# Substitutions in a minibinder against a Nitrospinota protein

The target is the sulfatase-modifying factor enzyme-like domain-containing protein from Nitrospinota.

Target sequence: MTRTRGLLAALVWCLAAACSDNSVEQIQVTVPPGVTVPENMVYIPEGEFVFGDPSDPKTALGKRVKLHAYLIDRYEVTRGEFSRFDSGYKVDASRAKFPKVLVDYDRARAFCEWAGKRLPTEQEWEKAARGTDRRKWAWLNFEPHPNNGFSGFLPEPVDKRTEWISPYGVYGMGHNVWEWTSTDYDYNGMPGKDQGRFKVIRGGLLQSHLKIDFTPTWHRNYMDPEARYNFLGFRCAKDV

Starting binder: EKTFGGITAKELYAKVFEETGNKKISSAMSDLFLIMVSENENVDWEAVFKNIEKVFKENPEHDIYDVLSFFVEILLG

Structure prediction before any mutation:
Amino acid sequence: MTRTRGLLAALVWCLAAACSDNSVEQIQVTVPPGVTVPENMVYIPEGEFVFGDPSDPKTALGKRVKLHAYLIDRYEVTRGEFSRFDSGYKVDASRAKFPKVLVDYDRARAFCEWAGKRLPTEQEWEKAARGTDRRKWAWLNFEPHPNNGFSGFLPEPVDKRTEWISPYGVYGMGHNVWEWTSTDYDYNGMPGKDQGRFKVIRGGLLQSHLKIDFTPTWHRNYMDPEARYNFLGFRCAKDV
Amino acid sequence: EKTFGGITAKELYAKVFEETGNKKISSAMSDLFLIMVSENENVDWEAVFKNIEKVFKENPEHDIYDVLSFFVEILLG
């Protein structure tokens, strides 16, 4: 047994740790004086980011957009949290940290308003996931961990995947469940009969030919606001 | 009857059967649809997908990911 075996393990660990931080640069955020950030929210500073991607014609194609500062939930709203809002909803204790699902748009909005918050816009959701670079995934710019079939995409506790966090420290932004936003789904060439019918949803898992994949930060999906599905939840945002 | 993307489980079965000619696959996709639209927060997704994989193992002329992509396309338009 050689002395270099311990050194090689330490080098591999250091390289793996550096590679697991997939942001080009960690976003350093200074919270302005007088701004209170609740424990489970993240402060997103004012500024520009790149919205959408040229590879998807139904997005904003990488347009630069300036947002005011805002707060966003670090996690999807949990079943435990939702039970405090809805006295008729009984929480299975073993699943209290799981994302609340089976909630339509109006119920998700009502929860956020009850909590003194609101639903995020899709631009706010995307900036929280993407930061200010052009990253494809919120947490990594290298290989995502492949999942075997569909069994690795069960809804999970909202705080489980510490390796898959955004550059602002936000969880679940490209996996777990799809999430409501307040933005109406639109794109160039959208049939007039479909305009205003759907809300943008973000951040769930893609099912595609040949593999299950994490959702790119720019990916837009849509949903009927009256829909309630066991793969569809939400998180809240708040003005500063 | 609960719908998703404006379609019922019966309509989804019919579209999958038209594409595959296979009753077992069409039934499995219809069952998946019913699970997806159910009011059950506690779906055992591992068991659901193990059953689907078994159906495709028994019907190897159809690739599971091709049919699931078609299923998603039906639902999302």
């Amino acid at each position: 047994m050689t002395r270099t075996r311990g050194l090689l393990a330490a080098l591999v660990w250091c390289l793996a740790a550096a590679c697991s931080d997939n942001s080009v640069e960690q976003i350093q955020v200074t919270v302005p004086p007088g701004v209170t950030v609740p424990e489970n929210m993240v402060y997103i500073p004012e500024g520009e980011f790149v919205f959408g991607d040229p590879s998807d014609p139904k997005t904003a194609l990488g347009k630069r957009v300036k947002l005011h500062a805002y707060l966003i939930d670090r996690y999807e709203v949990t079943r435990g949290e939702f039970s405090r809002f809805d006295s008729g909803y009984k929480v299975d204790a073993s699943r209290a940290k799981f994302p609340k699902v089976l909630v339509d748009y109006d119920r998700a909005r009502a929860f956020c308003e009850w909590a003194g918050k609101r639903l995020p816009t899709e631009q706010e959701w995307e900036k929280a996931a993407r930061g200010t670079d052009r990253r494809k995934w919120a947490w990594l710019n290298f290989e995502p961990h492949p999942n075997n079939g569909f069994s690795g995409f069960l809804p999970e506790p909202v705080d489980k995947r510490t390796e898959w966090i955004s550059p602002y420290g936000v969880y679940g932004m490209g996996h777990n469940v799809w999430e409501w936003t307040s933005t109406d789904y639109d794109y160039n060439g959208m049939p007039g009969k479909d305009q205003g019918r759907f809300k943008v949803i973000r951040g769930g898992l893609l099912q595609s030919h040949l593999k299950i994949d994490f959702t790119p930060t720019w990916h837009r999906n849509y949903m009927d606001p009256e829909a309630r599905y066991n793969f569809l939840g939400f998180r809240c945002a708040k003005d500063v | 009857e609960k719908t998703f993307g404006g379609i019922t489980a019966k309509e989804l079965y019919a579209k999958v059967f038209e594409e595959t000619g296979n009753k077992k696959i069409s039934s499995a996709m219809s069952d998946l649809f019913l699970i997806m639209v159910s009011e059950n927060e506690n779906v055992d997704w591992e068991a659901v997908f193990k059953n689907i994989e078994k159906v495709f193992k028994e019907n190897p002329e159809h690739d599971i990911y091709d049919v699931l992509s078609f299923f998603v396309e039906i639902l999302l338009g």

Every structure and outcome here is a computational prediction, with nothing measured in a lab.

## T3L

Binder loop residue T3 only grazes target Y229. What happens when leucine replaces it?

Result: Predicted binding is about the same, so the starting design remains the current lead. L3 also just brushes Y229, which suggests that its extra hydrophobic surface goes unused. Binder F4 gains a backbone hydrogen bond to Y229, without evident benefit.

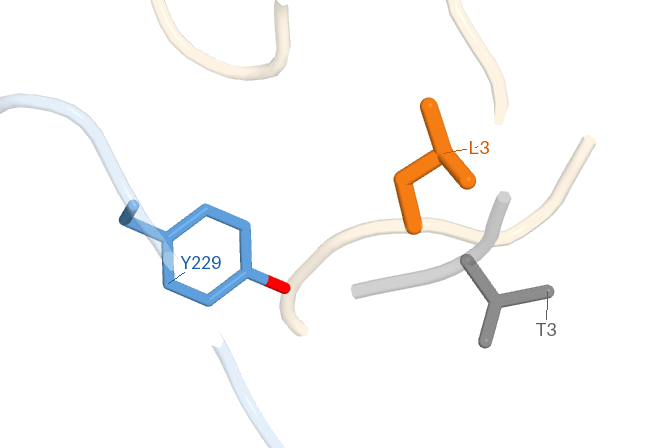
T3L beside target Y229, with the old side chain in gray, the new one in orange and the target in blue. Dashes in these pictures mark polar contacts in a single prediction; some don't hold up in repeat predictions, and the text doesn't count them.

## G5V

G5, in the same binder loop, makes no consistent contact with the target. Does a valine side chain matter here?

Result: The variant is predicted to bind about as well and is not kept. V5 reaches target Y222 and Y229, probably too lightly to contribute.

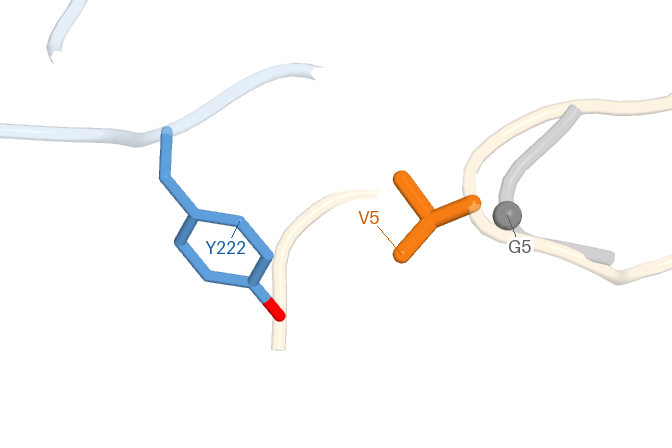
G5V near target Y222.

## W45F

W45, in binder helix 3, rests against target L154 and P155. How does the smaller ring of phenylalanine compare?

Result: Modelled binding hardly changes, and W45 stays. F45 keeps both contacts and adds target N230, so either aromatic side chain seems able to cover this patch.

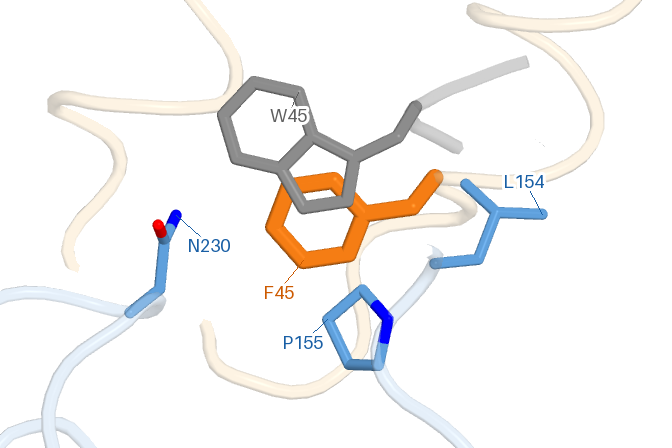
W45F with target L154, P155 and N230.

## V72F

V72, in binder helix 4, sits against target Q207. What does phenylalanine do in its place?

Result: This variant is predicted to bind more tightly and becomes the current lead. F72 lies against target F153, while binder L76 gains a backbone hydrogen bond to target N221 and contact with F231. The ring probably reaches an aromatic partner that valine cannot, helping to seat the end of the helix.

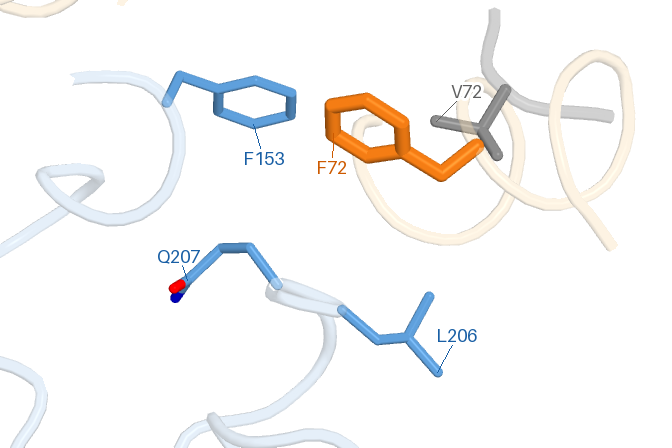
V72F with target F153, L206 and Q207.

## D66R

D66, also in binder helix 4, makes glancing contact with target H209. What follows from reversing its charge?

Result: Binding is predicted to be essentially unchanged, so D66 is retained. R66 skims target L210, and binder N42 loses a hydrogen bond to target R95. Neither side chain at position 66 appears closely engaged in this design.

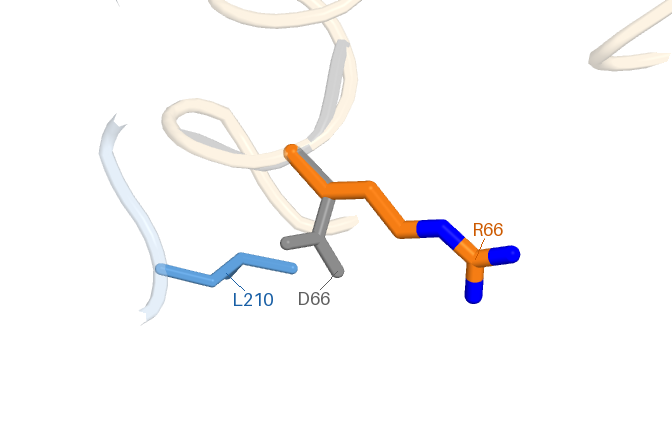
D66R near target L210, with the old binder laid onto the new pose.

## F72L

The current lead's F72 contacts target F153. How does leucine, hydrophobic but not aromatic, fare there?

Result: The substitution is predicted to impair binding, and F72 stays. L72 settles against target L206 instead. Binder M36 gains a backbone hydrogen bond to target N230, but binder N42 and S69 lose hydrogen bonds to target R79 and S208, respectively, and binder L76 leaves target F231. With both valine and leucine behind phenylalanine, the ring's reach or flat face likely matters.

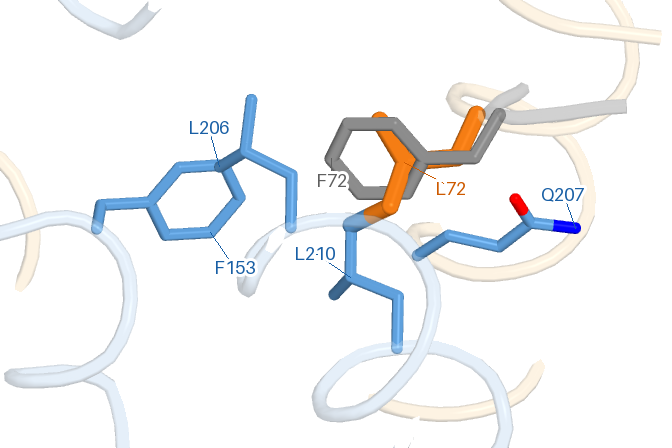
F72L with target F153, L206, Q207 and L210.

## E41V

Binder loop residue E41 lies against target R79, Y89 and L102, forming salt bridges with R79 and K100 and a hydrogen bond to Y89. What is the effect of valine here?

Result: The variant is predicted to bind far more weakly and is set aside. It cannot be placed reliably on the target, so its contacts are unknown. Valine can form neither salt bridges nor side-chain hydrogen bonds, which probably explains the loss.

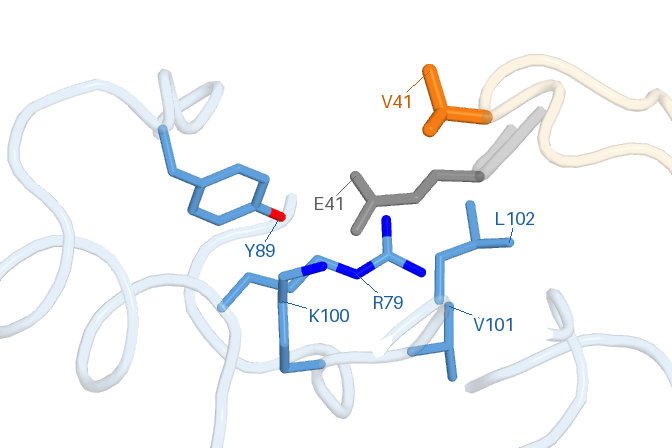
E41V laid onto the earlier design's pose, with target R79, Y89, K100, V101 and L102.

## E41F

Binder E41 has an aromatic neighbor, target Y89, as well as its charged partners R79 and K100. How does phenylalanine fare among them?

Result: This too is predicted to impair binding severely, and the current lead keeps E41. Again no dependable bound arrangement emerges. A ring apparently cannot stand in for the carboxylate, and its bulk may also crowd the site.

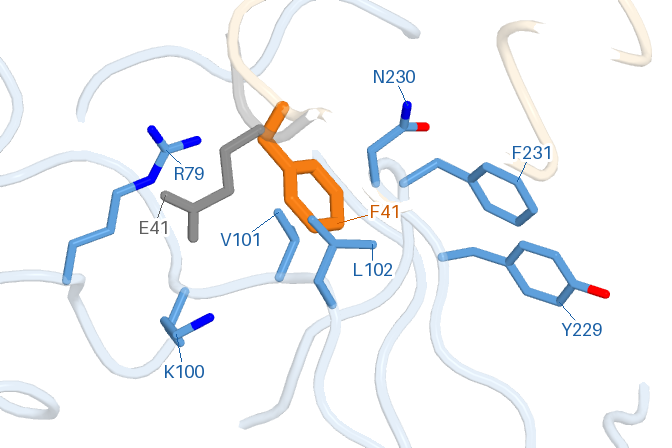
E41F laid onto the earlier design's pose, among target residues including R79, K100 and L102.

## N40D

Binder loop residue N40 makes a backbone hydrogen bond to target N230. What changes with aspartate, similar in shape but negatively charged?

Result: The variant is predicted to bind far more tightly, so N40D joins V72F in the current lead. D40 keeps the backbone bond, and the contact changes lie in helix 4. Binder Y65 meets target H209, binder D66 forms a salt bridge with target K211, and binder F72 adds target L210. Meanwhile, binder S69 loses its bond to target S208, and binder L76 its contact with target F231.

The local contacts do not explain so large a gain. The charge may favor a loop shape or binder orientation that seats helix 4 better.

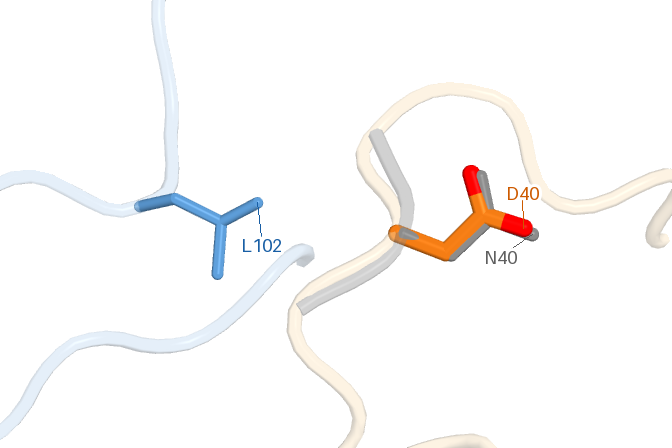
N40D near target L102.

## E53F

E53, in binder helix 3, has no lasting contact with the target. What happens when it becomes phenylalanine?

Result: Predicted binding is much weaker, and E53 stays. F53 reaches target F150, but binder Y65 loses target H209, and binder F72 loses target L205 and L210. The new contact may draw helix 4 out of position, costing more than it adds.

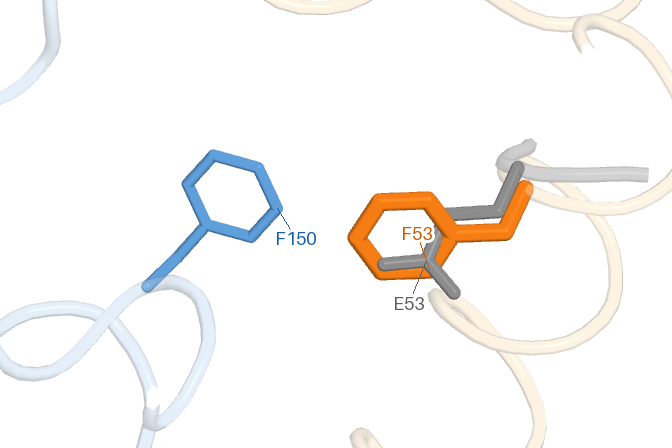
E53F beside target F150.

## Y65N

Y65, in binder helix 4, leans on target F150 and H209. How does the smaller, polar asparagine compare?

Result: The substitution is predicted to impair binding greatly and is not carried forward. N65 only brushes target L210 and K211. Binder F72 trades target L210 and F214 for Q207, and binder L76 also loses F214. The tyrosine ring likely braces the helix as well as supplying its own contacts.

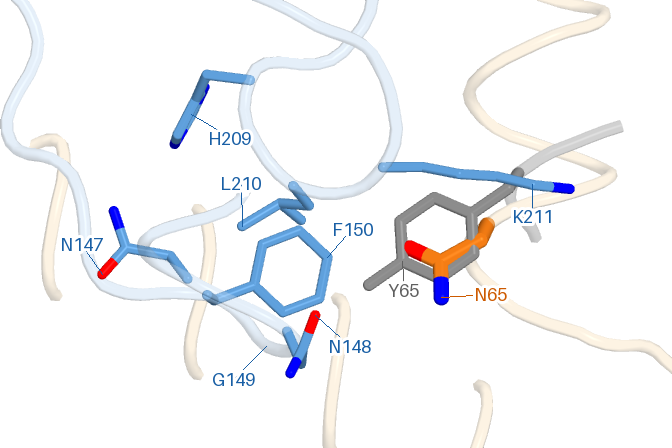
Y65N among target residues including F150, H209, L210 and K211.

## F4I

Binder loop residue F4 nestles against target M223, Y229 and F231. What does the branched, aliphatic isoleucine do here?

Result: F4I is predicted to improve binding and enters the current lead. I4 keeps Y229 and F231 but gives up M223, while binder L76 regains target F231. The smaller side chain may let positions 4 and 76 share that ring more comfortably.

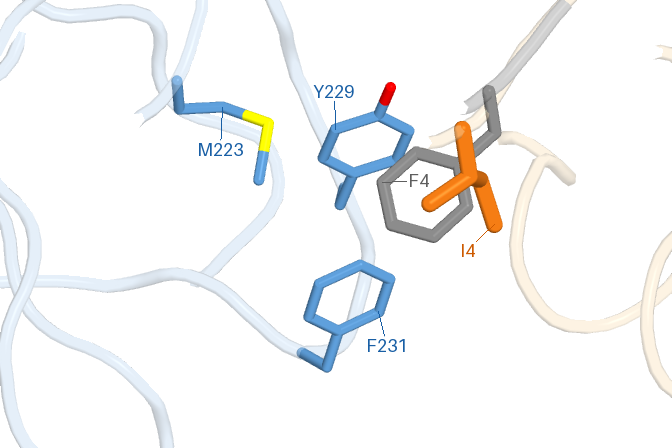
F4I with target M223, Y229 and F231.

## I35A

I35, in binder helix 2, forms a backbone hydrogen bond to target N230. Does trimming it to alanine matter?

Result: The variant is expected to bind about equally well, and I35 is retained. A35 preserves the bond, which does not use the side chain, a likely reason for the tolerance. Another backbone bond to N230 shifts from binder D40 to binder S38.

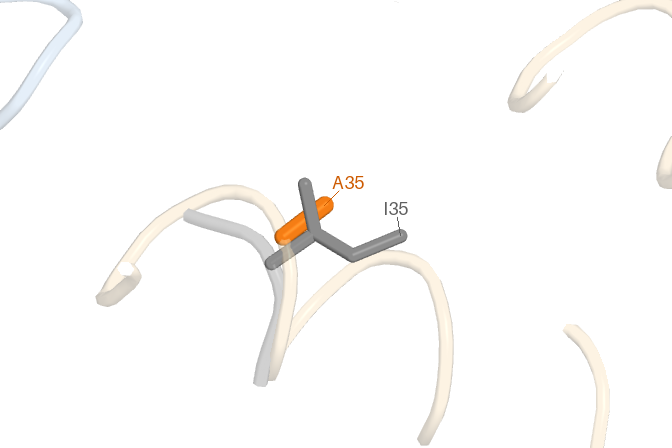
I35A, with no target residue close enough to be drawn.

## S69W

S69, in binder helix 4, touches target K211 and hydrogen bonds to its backbone. What follows when tryptophan takes its place?

Result: The design is predicted to bind much more weakly, so S69 stays. W69 contacts target Q207, S208 and H209 and hydrogen bonds to the S208 backbone. However, binder D66 loses its salt bridge with target K211, and binder F72 loses target L210 and F214. The bulky ring probably disturbs the fit of the helix against this target loop.

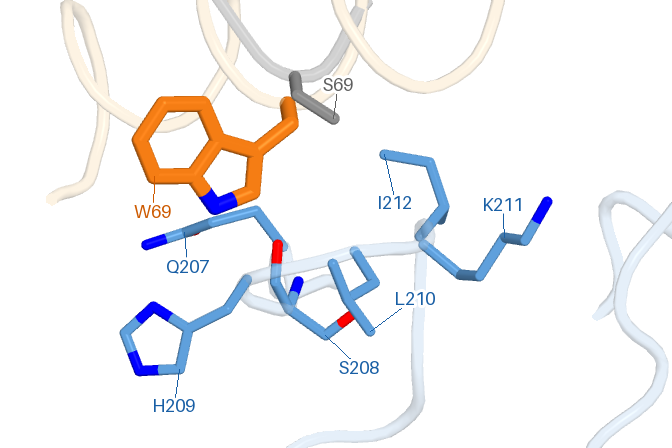
S69W with target residues Q207 through I212.

## E41M

In the current lead, E41 contacts target R79 and Y89, with a backbone hydrogen bond to R79, a hydrogen bond to Y89 and a salt bridge with K100. How does methionine, similarly long but uncharged, fare?

Result: It is predicted to impair binding sharply, and E41 remains. M41 keeps the backbone bond and fits against target R79, Y89, K100, V101 and L102, but lacks the salt bridge and the bond to Y89. Binder D40 also loses its bond to target N230, and binder D66 and S69 lose theirs to target K211. Together with valine and phenylalanine, this suggests that hydrophobic contact cannot replace the carboxylate.

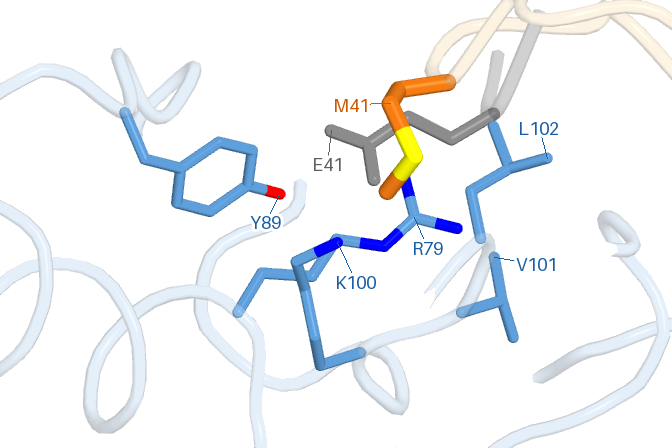
E41M with target R79, Y89, K100, V101 and L102.

## F4I/N40D/V72F

The best design overall carries F4I/N40D/V72F. It is predicted to bind far more tightly than the start, with a confidently modelled interface.

Final binder: EKTIGGITAKELYAKVFEETGNKKISSAMSDLFLIMVSEDENVDWEAVFKNIEKVFKENPEHDIYDVLSFFFEILLG

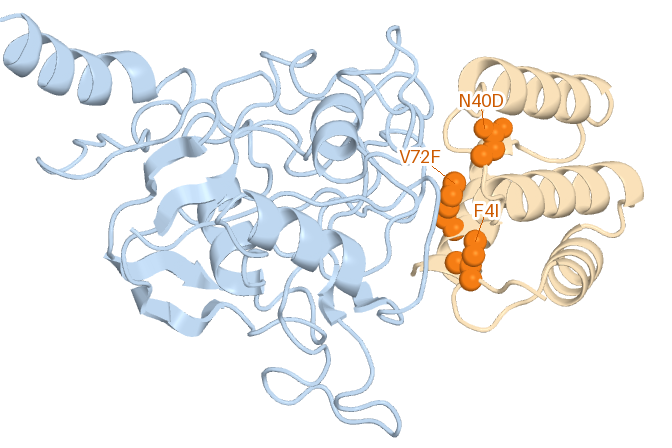
The whole final complex, with the target pale blue, the binder pale orange and the side chains that differ from the start as orange spheres.

## What this target wants from a binder

The predictions favor an acidic binder loop. Glutamate at 41, facing target R79, Y89 and K100, far outperforms each hydrophobic replacement tried, and aspartate at 40 is strongly preferred to asparagine.

Along binder helix 4, they favor aromatic residues on either side of a small one. Y65 meets target F150 and H209, S69 bonds to the backbone of target K211, and F72 sits among target F153, L205, L210 and F214. At binder position 4, isoleucine is preferred to phenylalanine beside target Y229 and F231.

The predictions argue against asparagine at 65, valine or leucine at 72, and bulky rings at 53 or 69, where new contacts come at the expense of existing ones. The substitutions tried at binder positions 3, 5, 35, 45 and 66 make little predicted difference, although 66 is varied only before its salt bridge with target K211 appears.